Swaps in an antibody Fv against a bacterial globin-sensor protein

The target was a bacterial globin-sensor domain-containing protein, possibly just one domain of it. The site was a set of helix surfaces and the loops beside them.

Target sequence: MSKRELKEYLQPLNKKQLQEQILDLYTRFKEVKEFYDFAFNPQENKLLEDCKFKISKEYFPLSGRRAKMRRSVAQNFIRHFKKLGVEPGLIADVMLYHIEIALTYTSEKYIHKEAFYKSMLKSFTEAITYLDQNGIRKDFTSRLTGIVTDVETQNWVGWRSFENQLKNTLQ

Starting Fv: VH: QVQLQQSGPGLVKPSGTLSLTCAVSGAPVDRYGRYSWVRQSPGRGLEWIGGILIGIRTDYSPSLKSRVTMSVDQPKNQFSLHLTSVTAADTAVYYCARVFNGKSYWGQGTLVTVSS VL: DIQLTQSPSSLSVSVGDRVTITCRASQAIDENFAWYQQKPGKAPKLLLYAVDILESGVPSRFSGSGSGTDFTLTISSLQPEDFATYYCQHNDWLTFFGGGTKVEIK

Here is the predicted structure of the unmutated complex.
């Protein structure tokens, strides 16, 4: 069944029949329910708070556990928020928050693994790309500059690459 | 250069509350770095009391957790220790400390005596 | 809880001696491990962090090694200013100190 075939199937249905189709999808499929629930009651502050808590828990777990620092946790939230239609500025906030939490972690703890620093550089590059794509980079200039200053101050492996990414406005 | 300056009374009555403050200069008290209290009894080793990672978590030594509270005053660039229901066993030199980027900065130490 | 056991508890040594202090953790720990020096009436001073990285201004005669449960501080040629008490520390979300090793003049 293609999108074209679905359109042809839907064309002769009346308003009541279309409403019943959508309500049936809402009842049967979690993603459809979440989409419409968000559309009518976004509660974006709660979504961000829950997301930031789970990202921070990757670096600052409950006592007795080691930090897992899984980049995929933030990536999964970002993908979900894009599907829901969350404001791009709030999505960018999450992208930068992840880097800022990692900076908070390394402000006390030393990390030997080069892969950590390379993954954070990748996350920073993706955030800048996202800001540029949505035309909102100017709203985050101070925060981006702050991240670059912080990685330099902590002497992160490859900190100059963060500086270069900030200076490169068209990638 | 980061400097930590301690203040607070050096004498506390039994069952009272020990209260100390640490003023930080040369760096902001913010989400970077861990703000800690450590004590050392005469003739004994170092005992960690607790630490704050601002905006993330506050952790206390399990043996002191029921009696200890720590706080941060960011506008004053200070952090504080409160230890309740003190006994003679709490007589010690108390140090504040900041760990940032692998460096430790310690206050000068405050001898607190618990005595009638 | 993690316990750090230092040995020896004290040493009697001469200037120029090689000094080795060990710290054993009750279970395997990560690299958030440090050594401190403390002289009477003074706050502890950081010597090494991340097991083997020297703090700025610390002489190269100090070195650290270890992993898992066993960690070592070495002073290659003891100097008069090195007579002090030495502490190991593991810093995770809870912080643990060793009992100390007093290095005294023979």
């Amino acid at each position: 069944m293609s999108k074209r075939e679905l359109k042809e199937y839907l064309q002769p249905l009346n308003k009541k029949q279309l409403q019943e189709q959508i309500l049936d999808l809402y009842t049967r499929f979690k993603e459809v329910k979440e989409f419409y629930d968000f559309a009518f009651n976004p509660q974006e502050n709660k979504l961000l708070e829950d997301c930031k808590f789970k990202i921070s828990k990757e670096y600052f777990p409950l006592s007795g556990r080691r930090a897992k620092m899984r980049r995929s946790v933030a990536q999964n939230f970002i993908r979900h928020f894009k599907k829901l239609g969350v404001e791009p500025g709030l999505i960018a906030d999450v992208m930068l928050y992840h880097i800022e939490i990692a900076l908070t972690y390394t402000s006390e703890k030393y990390i030997h693994k080069e892969a950590f620093y390379k993954s954070m550089l990748k996350s920073f590059t993706e955030a800048i790309t996202y800001l540029d794509q949505n035309g909102i980079r100017k709203d985050f200039t101070s925060r981006l500059t702050g991240i670059v200053t912080d990685v330099e101050t902590q002497n992160w492996v490859g900190w100059r690459s963060f500086e270069n990414q900030l200076k490169n406005t068209l990638q | 250069q980061v400097q930590l300056q301690q203040s607070g009374p050096g004498l506390v009555k039994p069952s009272g509350t020990l209260s100390l403050t640490c003023a930080v200069s040369g760096a902001p008290v913010d989400r970077y770095g861990r703000y800690s209290w450590v004590r050392q009894s005469p003739g004994r080793g170092l005992e960690w009391i607790g630490g704050i990672l601002i905006g993330i978590r506050t952790d206390y030594s399990p043996s002191l957790k029921s009696r200890v509270t720590m706080s941060v005053d960011q506008p004053k660039n200070q952090f504080s220790l409160h230890l309740t229901s003190v006994t003679a066993a709490d007589t010690a030199v108390y140090y504040c400390a900041r760990v940032f980027n692998g460096k430790s900065y310690w206050g000068q130490g405050t001898l607190v005596t618990v005595s009638s | 809880d993690i316990q750090l056991t230092q040995s020896p508890s004290s040493l009697s040594v001469s200037v120029g001696d090689r000094v080795t202090i060990t710290c054993r953790a009750s279970q395997a720990i990560d690299e958030n491990f440090a050594w401190y020096q403390q002289k009477p009436g003074k706050a502890p001073k950081l010597l090494l962090y991340a097991v083997d990285i020297l703090e700025s201004g610390v002489p190269s005669r100090f070195s650290g090694s270890g992993s898992g449960t066993d960690f070592t501080l070495t002073i290659s040629s003891l100097q008069p200013e090195d007579f002090a008490t030495y502490y190991c520390q593991h810093n995770d979300w809870l912080t643990f100190f060793g009992g100390g090793t007093k290095v005294e003049i023979k």

Binder residues are marked HC (heavy chain) or LC (light chain) and numbered sequentially along each chain, not by an antibody scheme. Unmarked residues belong to the target. The structures and binding outcomes are all predictions, with no measured affinities behind them.

At the start, the HC lay against F60, T104, S107, E108 and the stretch from D150 to Q154, while the LC met the loop carrying K109, Y110 and H112. Each variant was built on the best design so far and compared with it.

1. HC R31W changed a CDR-H1 arginine that only grazed E100, T104, S107 and D150. The predicted effect was strongly negative. No reliable pose emerged, so the reason is a guess: a rigid indole may suit this polar, acidic patch less well than a flexible cation.

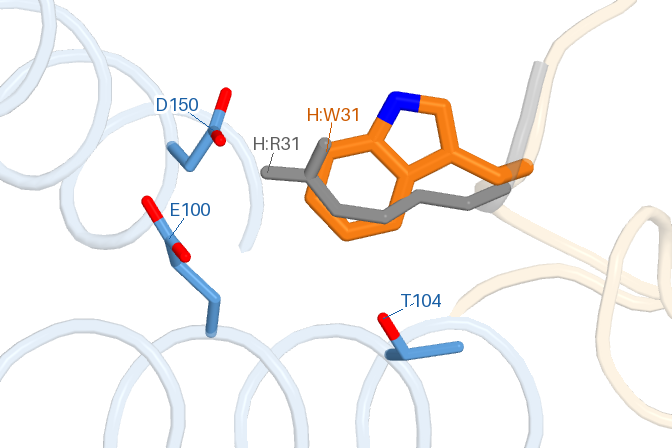
HC R31W near E100, T104 and D150, with the old side chain gray, the new one orange and target residues blue. In every panel, a dashed line is a polar contact in that particular model; only those that persist from model to model count as bonds in the text.

2. LC N91D put an acid in CDR-L3, where the asparagine had a backbone hydrogen bond with K109. The modelled interaction got much weaker, and the Fv could not be placed with confidence. Aspartate is nearly the same shape, so I suspect its charge, perhaps repelled by nearby E108.

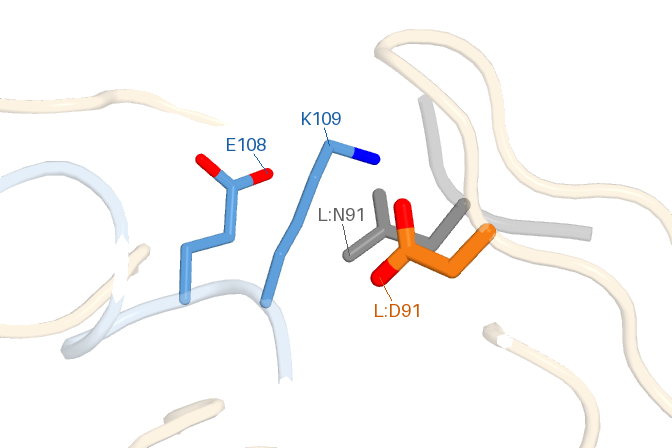
LC N91D shown with E108 and K109.

3. HC G102R added a long side chain at a CDR-H3 glycine with no consistent target contact. The predicted effect was positive, and the swap was kept. HC R102 hydrogen-bonded to the T106 backbone, made a backbone-to-backbone bond with S107 and packed against it. CDR-H1 also rearranged: HC R31 gained packing on Y97, while HC Y32 left L103, T104 and S107 to pack and hydrogen-bond with E100. The new backbone anchoring probably helped, though the rearrangement may have contributed.

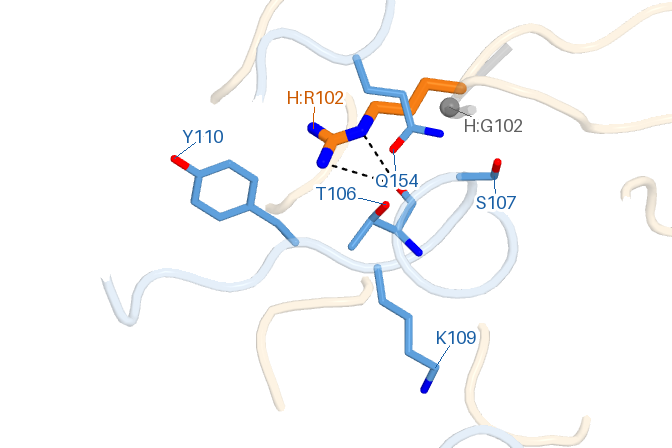
HC G102R with T106, S107, K109, Y110 and Q154, the old binder overlaid on the new pose.

4. HC L53I moved the branch point of a CDR-H2 side chain that rested on F60. The modelled interaction got stronger, and this swap joined HC G102R. The isoleucine still rested on F60 with no new partner, so the contacts do not explain the gain.

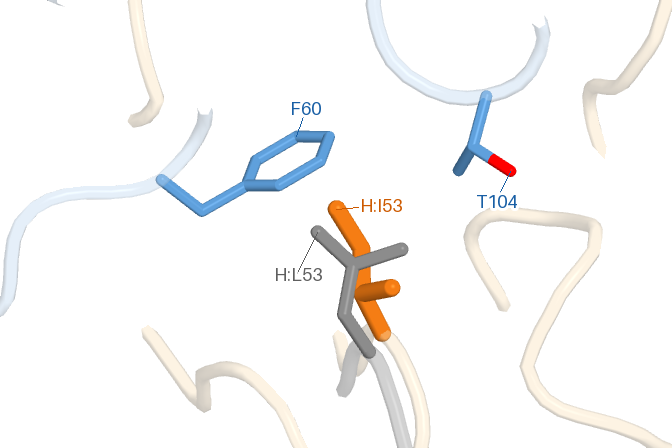
HC L53I beside F60 and T104.

5. HC F100I removed a CDR-H3 ring that packed against S107 and D150. The effect was predicted to be positive, making this the best design so far. HC I100 only brushed S107, but HC I53 gained packing on T104. Less bulk against these polar residues may have let the neighbouring loop settle closer.

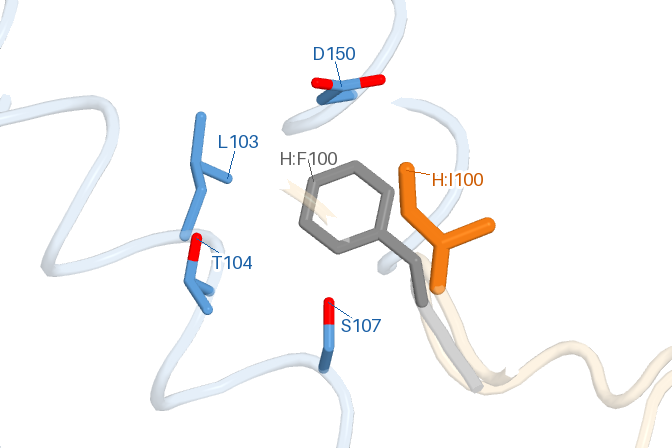
HC F100I with L103, T104, S107 and D150.

6. LC I53D introduced a charge where a CDR-L2 isoleucine lay against Y110. That made the modelled interaction much weaker. The aspartate hardly reached Y110, and LC W93 lost its packing on E108. A short carboxylate is probably a poor substitute for hydrocarbon against an aromatic ring.

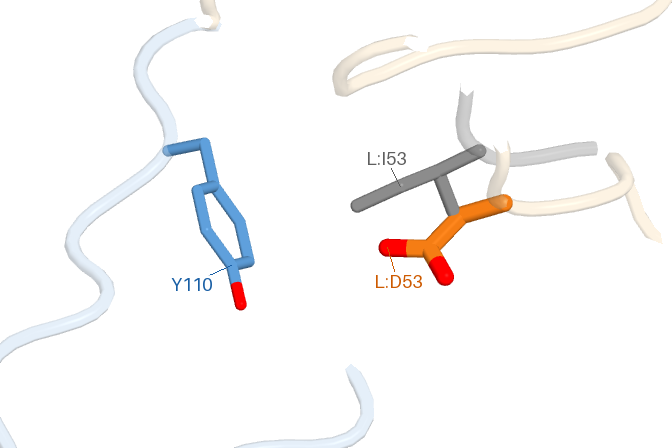
LC I53D next to Y110.

7. HC V99Y enlarged a CDR-H3 residue that packed on E108. Here the predicted effect was negative. The tyrosine still packed on E108, but HC I53 lost T104, suggesting that the extra bulk disturbed the fit nearby without adding a partner.

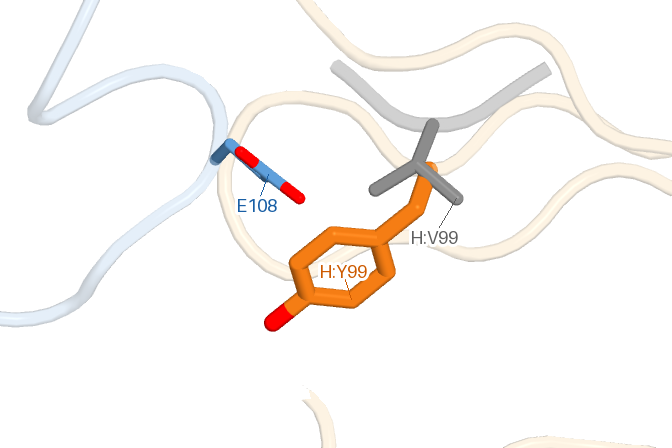
HC V99Y and E108, with the old binder overlaid on the new pose.

8. HC K103T shortened a CDR-H3 lysine that lay against T153. The modelled interaction weakened sharply. The threonine held no consistent target contact, and HC I53 again came off T104. The lysine's flexible reach, or perhaps its charge, seems to have mattered.

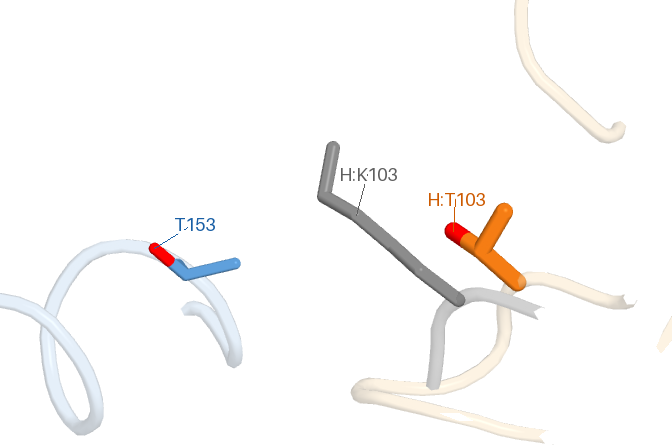
HC K103T shown with T153.

9. HC I100V trimmed one carbon from the isoleucine that brushed S107. The predicted effect was essentially neutral, so isoleucine stayed. Valine touched S107 just as lightly, consistent with a position that accepts either compact aliphatic residue.

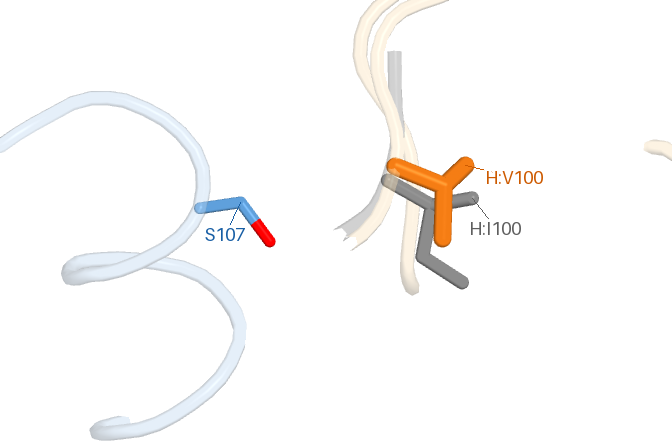
HC I100V beside S107.

10. LC N91H replaced the asparagine, which by now hydrogen-bonded to E108. The modelled interaction was about unchanged, and asparagine was retained. Histidine packed on E108 instead of bonding to it. Taken with the aspartate variant, this suggests that avoiding negative charge mattered more than that particular bond.

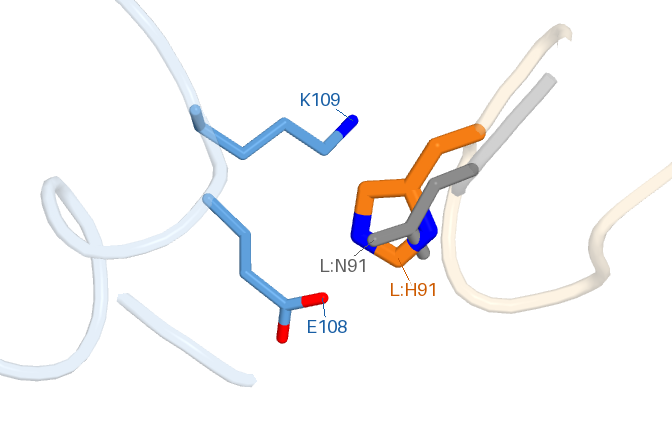
LC N91H with E108 and K109.

11. HC R34P changed the CDR-H1 arginine that packed and formed a salt bridge with E108. A large negative effect was predicted, with no trustworthy pose. Proline cannot make that bridge and also restricts the backbone, so either change could be responsible.

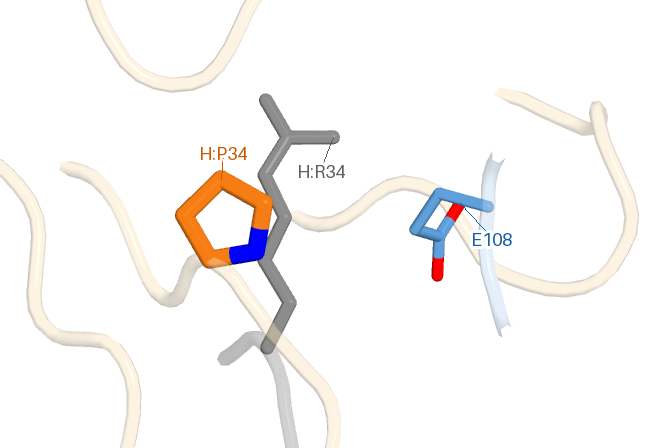
HC R34P near E108.

12. HC N101R altered a well-connected CDR-H3 asparagine. It had a backbone hydrogen bond with S107, hydrogen-bonded to D150 and Q154, and packed on D150, T153 and Q154. The modelled interaction became far weaker, and the placement was uncertain. Although arginine could in principle pair with D150, it was probably too long for the space the amide filled.

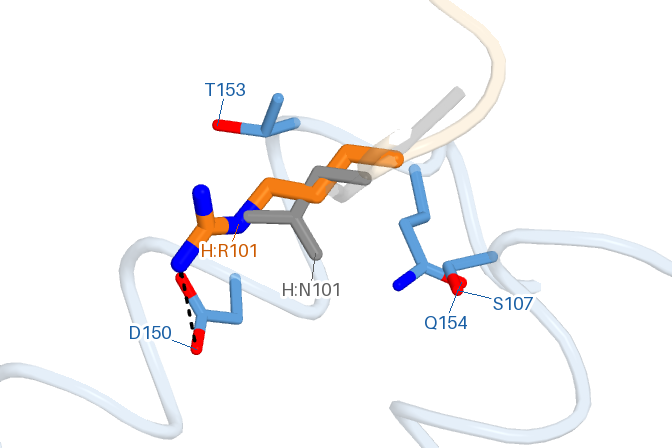
HC N101R among S107, D150, T153 and Q154.

13. HC N101K put a slimmer cation in place of the same asparagine, bonded to S107, D150 and Q154. The predicted effect was strongly negative. The pose shifted, leaving the lysine only skimming S107 and E108. HC R31 lost its Y97 packing and a salt bridge with E100, and also moved away from the like-charged R143. Both variants point to a spot that prefers a short, neutral amide to a long cation.

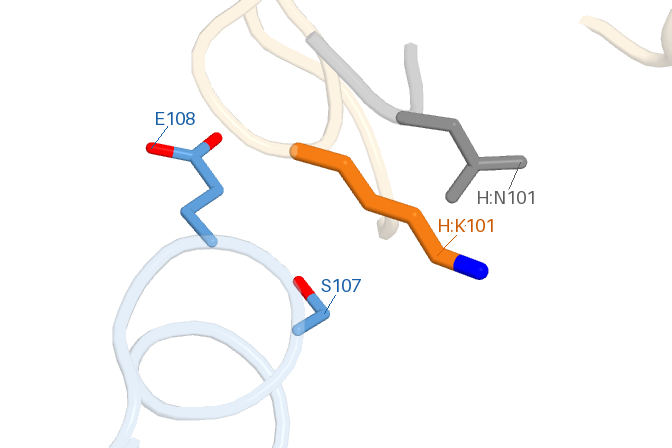
HC N101K with S107 and E108, the old binder overlaid on the new pose.

14. HC K103Y placed an aromatic ring at the lysine lying against T153. The modelled interaction came out much weaker, with no dependable pose to inspect. Threonine and tyrosine differ greatly in size, but both lack lysine's charge and flexible chain, so either feature could be what this position needs.

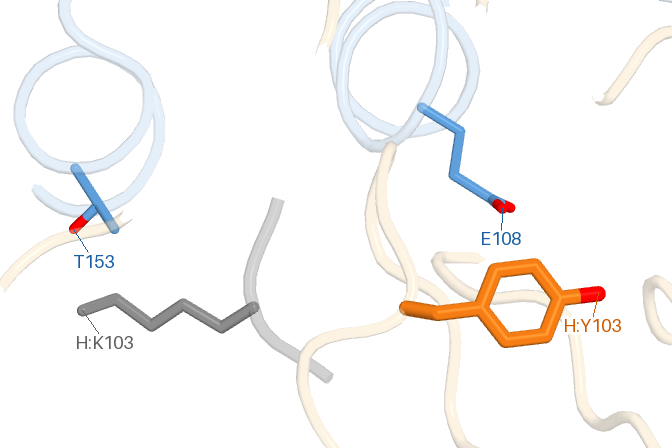
HC K103Y with E108 and T153, the variant overlaid on the earlier design's pose.

The best design overall was HC L53I/F100I/G102R with the LC unchanged. Its modelled interaction was much stronger than the starting one, and its interface was predicted with confidence.

Final Fv: VH: QVQLQQSGPGLVKPSGTLSLTCAVSGAPVDRYGRYSWVRQSPGRGLEWIGGIIIGIRTDYSPSLKSRVTMSVDQPKNQFSLHLTSVTAADTAVYYCARVINRKSYWGQGTLVTVSS VL: DIQLTQSPSSLSVSVGDRVTITCRASQAIDENFAWYQQKPGKAPKLLLYAVDILESGVPSRFSGSGSGTDFTLTISSLQPEDFATYYCQHNDWLTFFGGGTKVEIK

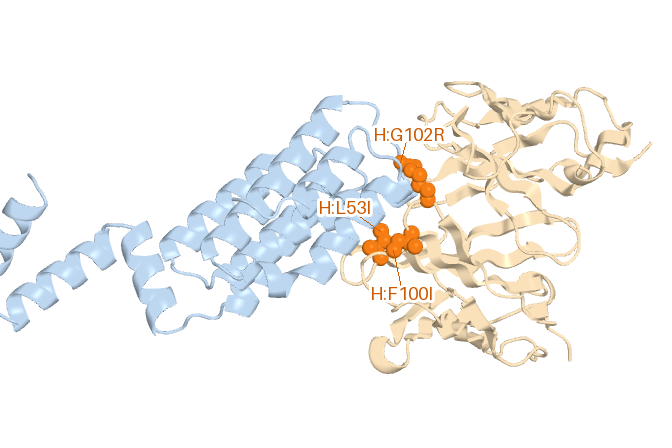
The final complex, with the target pale blue, the binder pale orange and side chains that differ from the start as orange spheres.

For this target, the predictions favor a CDR-H3 anchored around S107: a short amide at HC 101 bonding to D150 and Q154, arginine at HC 102 reaching the T106 backbone, and lysine at HC 103 against T153. Compact aliphatic residues are preferred to rings at HC 99 and HC 100.

They also favor arginines at HC 31 and HC 34, facing E100 and E108, and nonpolar packing on the exposed aromatics, with isoleucine at HC 53 on F60 and at LC 53 on Y110. LC 91 accepts asparagine or histidine. HC Y32, I56 and R57 and LC D92 and W93 also carried the modelled interface, but were never varied.

The swaps to avoid, on these predictions, are acids at LC 53 or LC 91, long cations at HC 101, tryptophan at HC 31, proline at HC 34, and threonine or tyrosine at HC 103.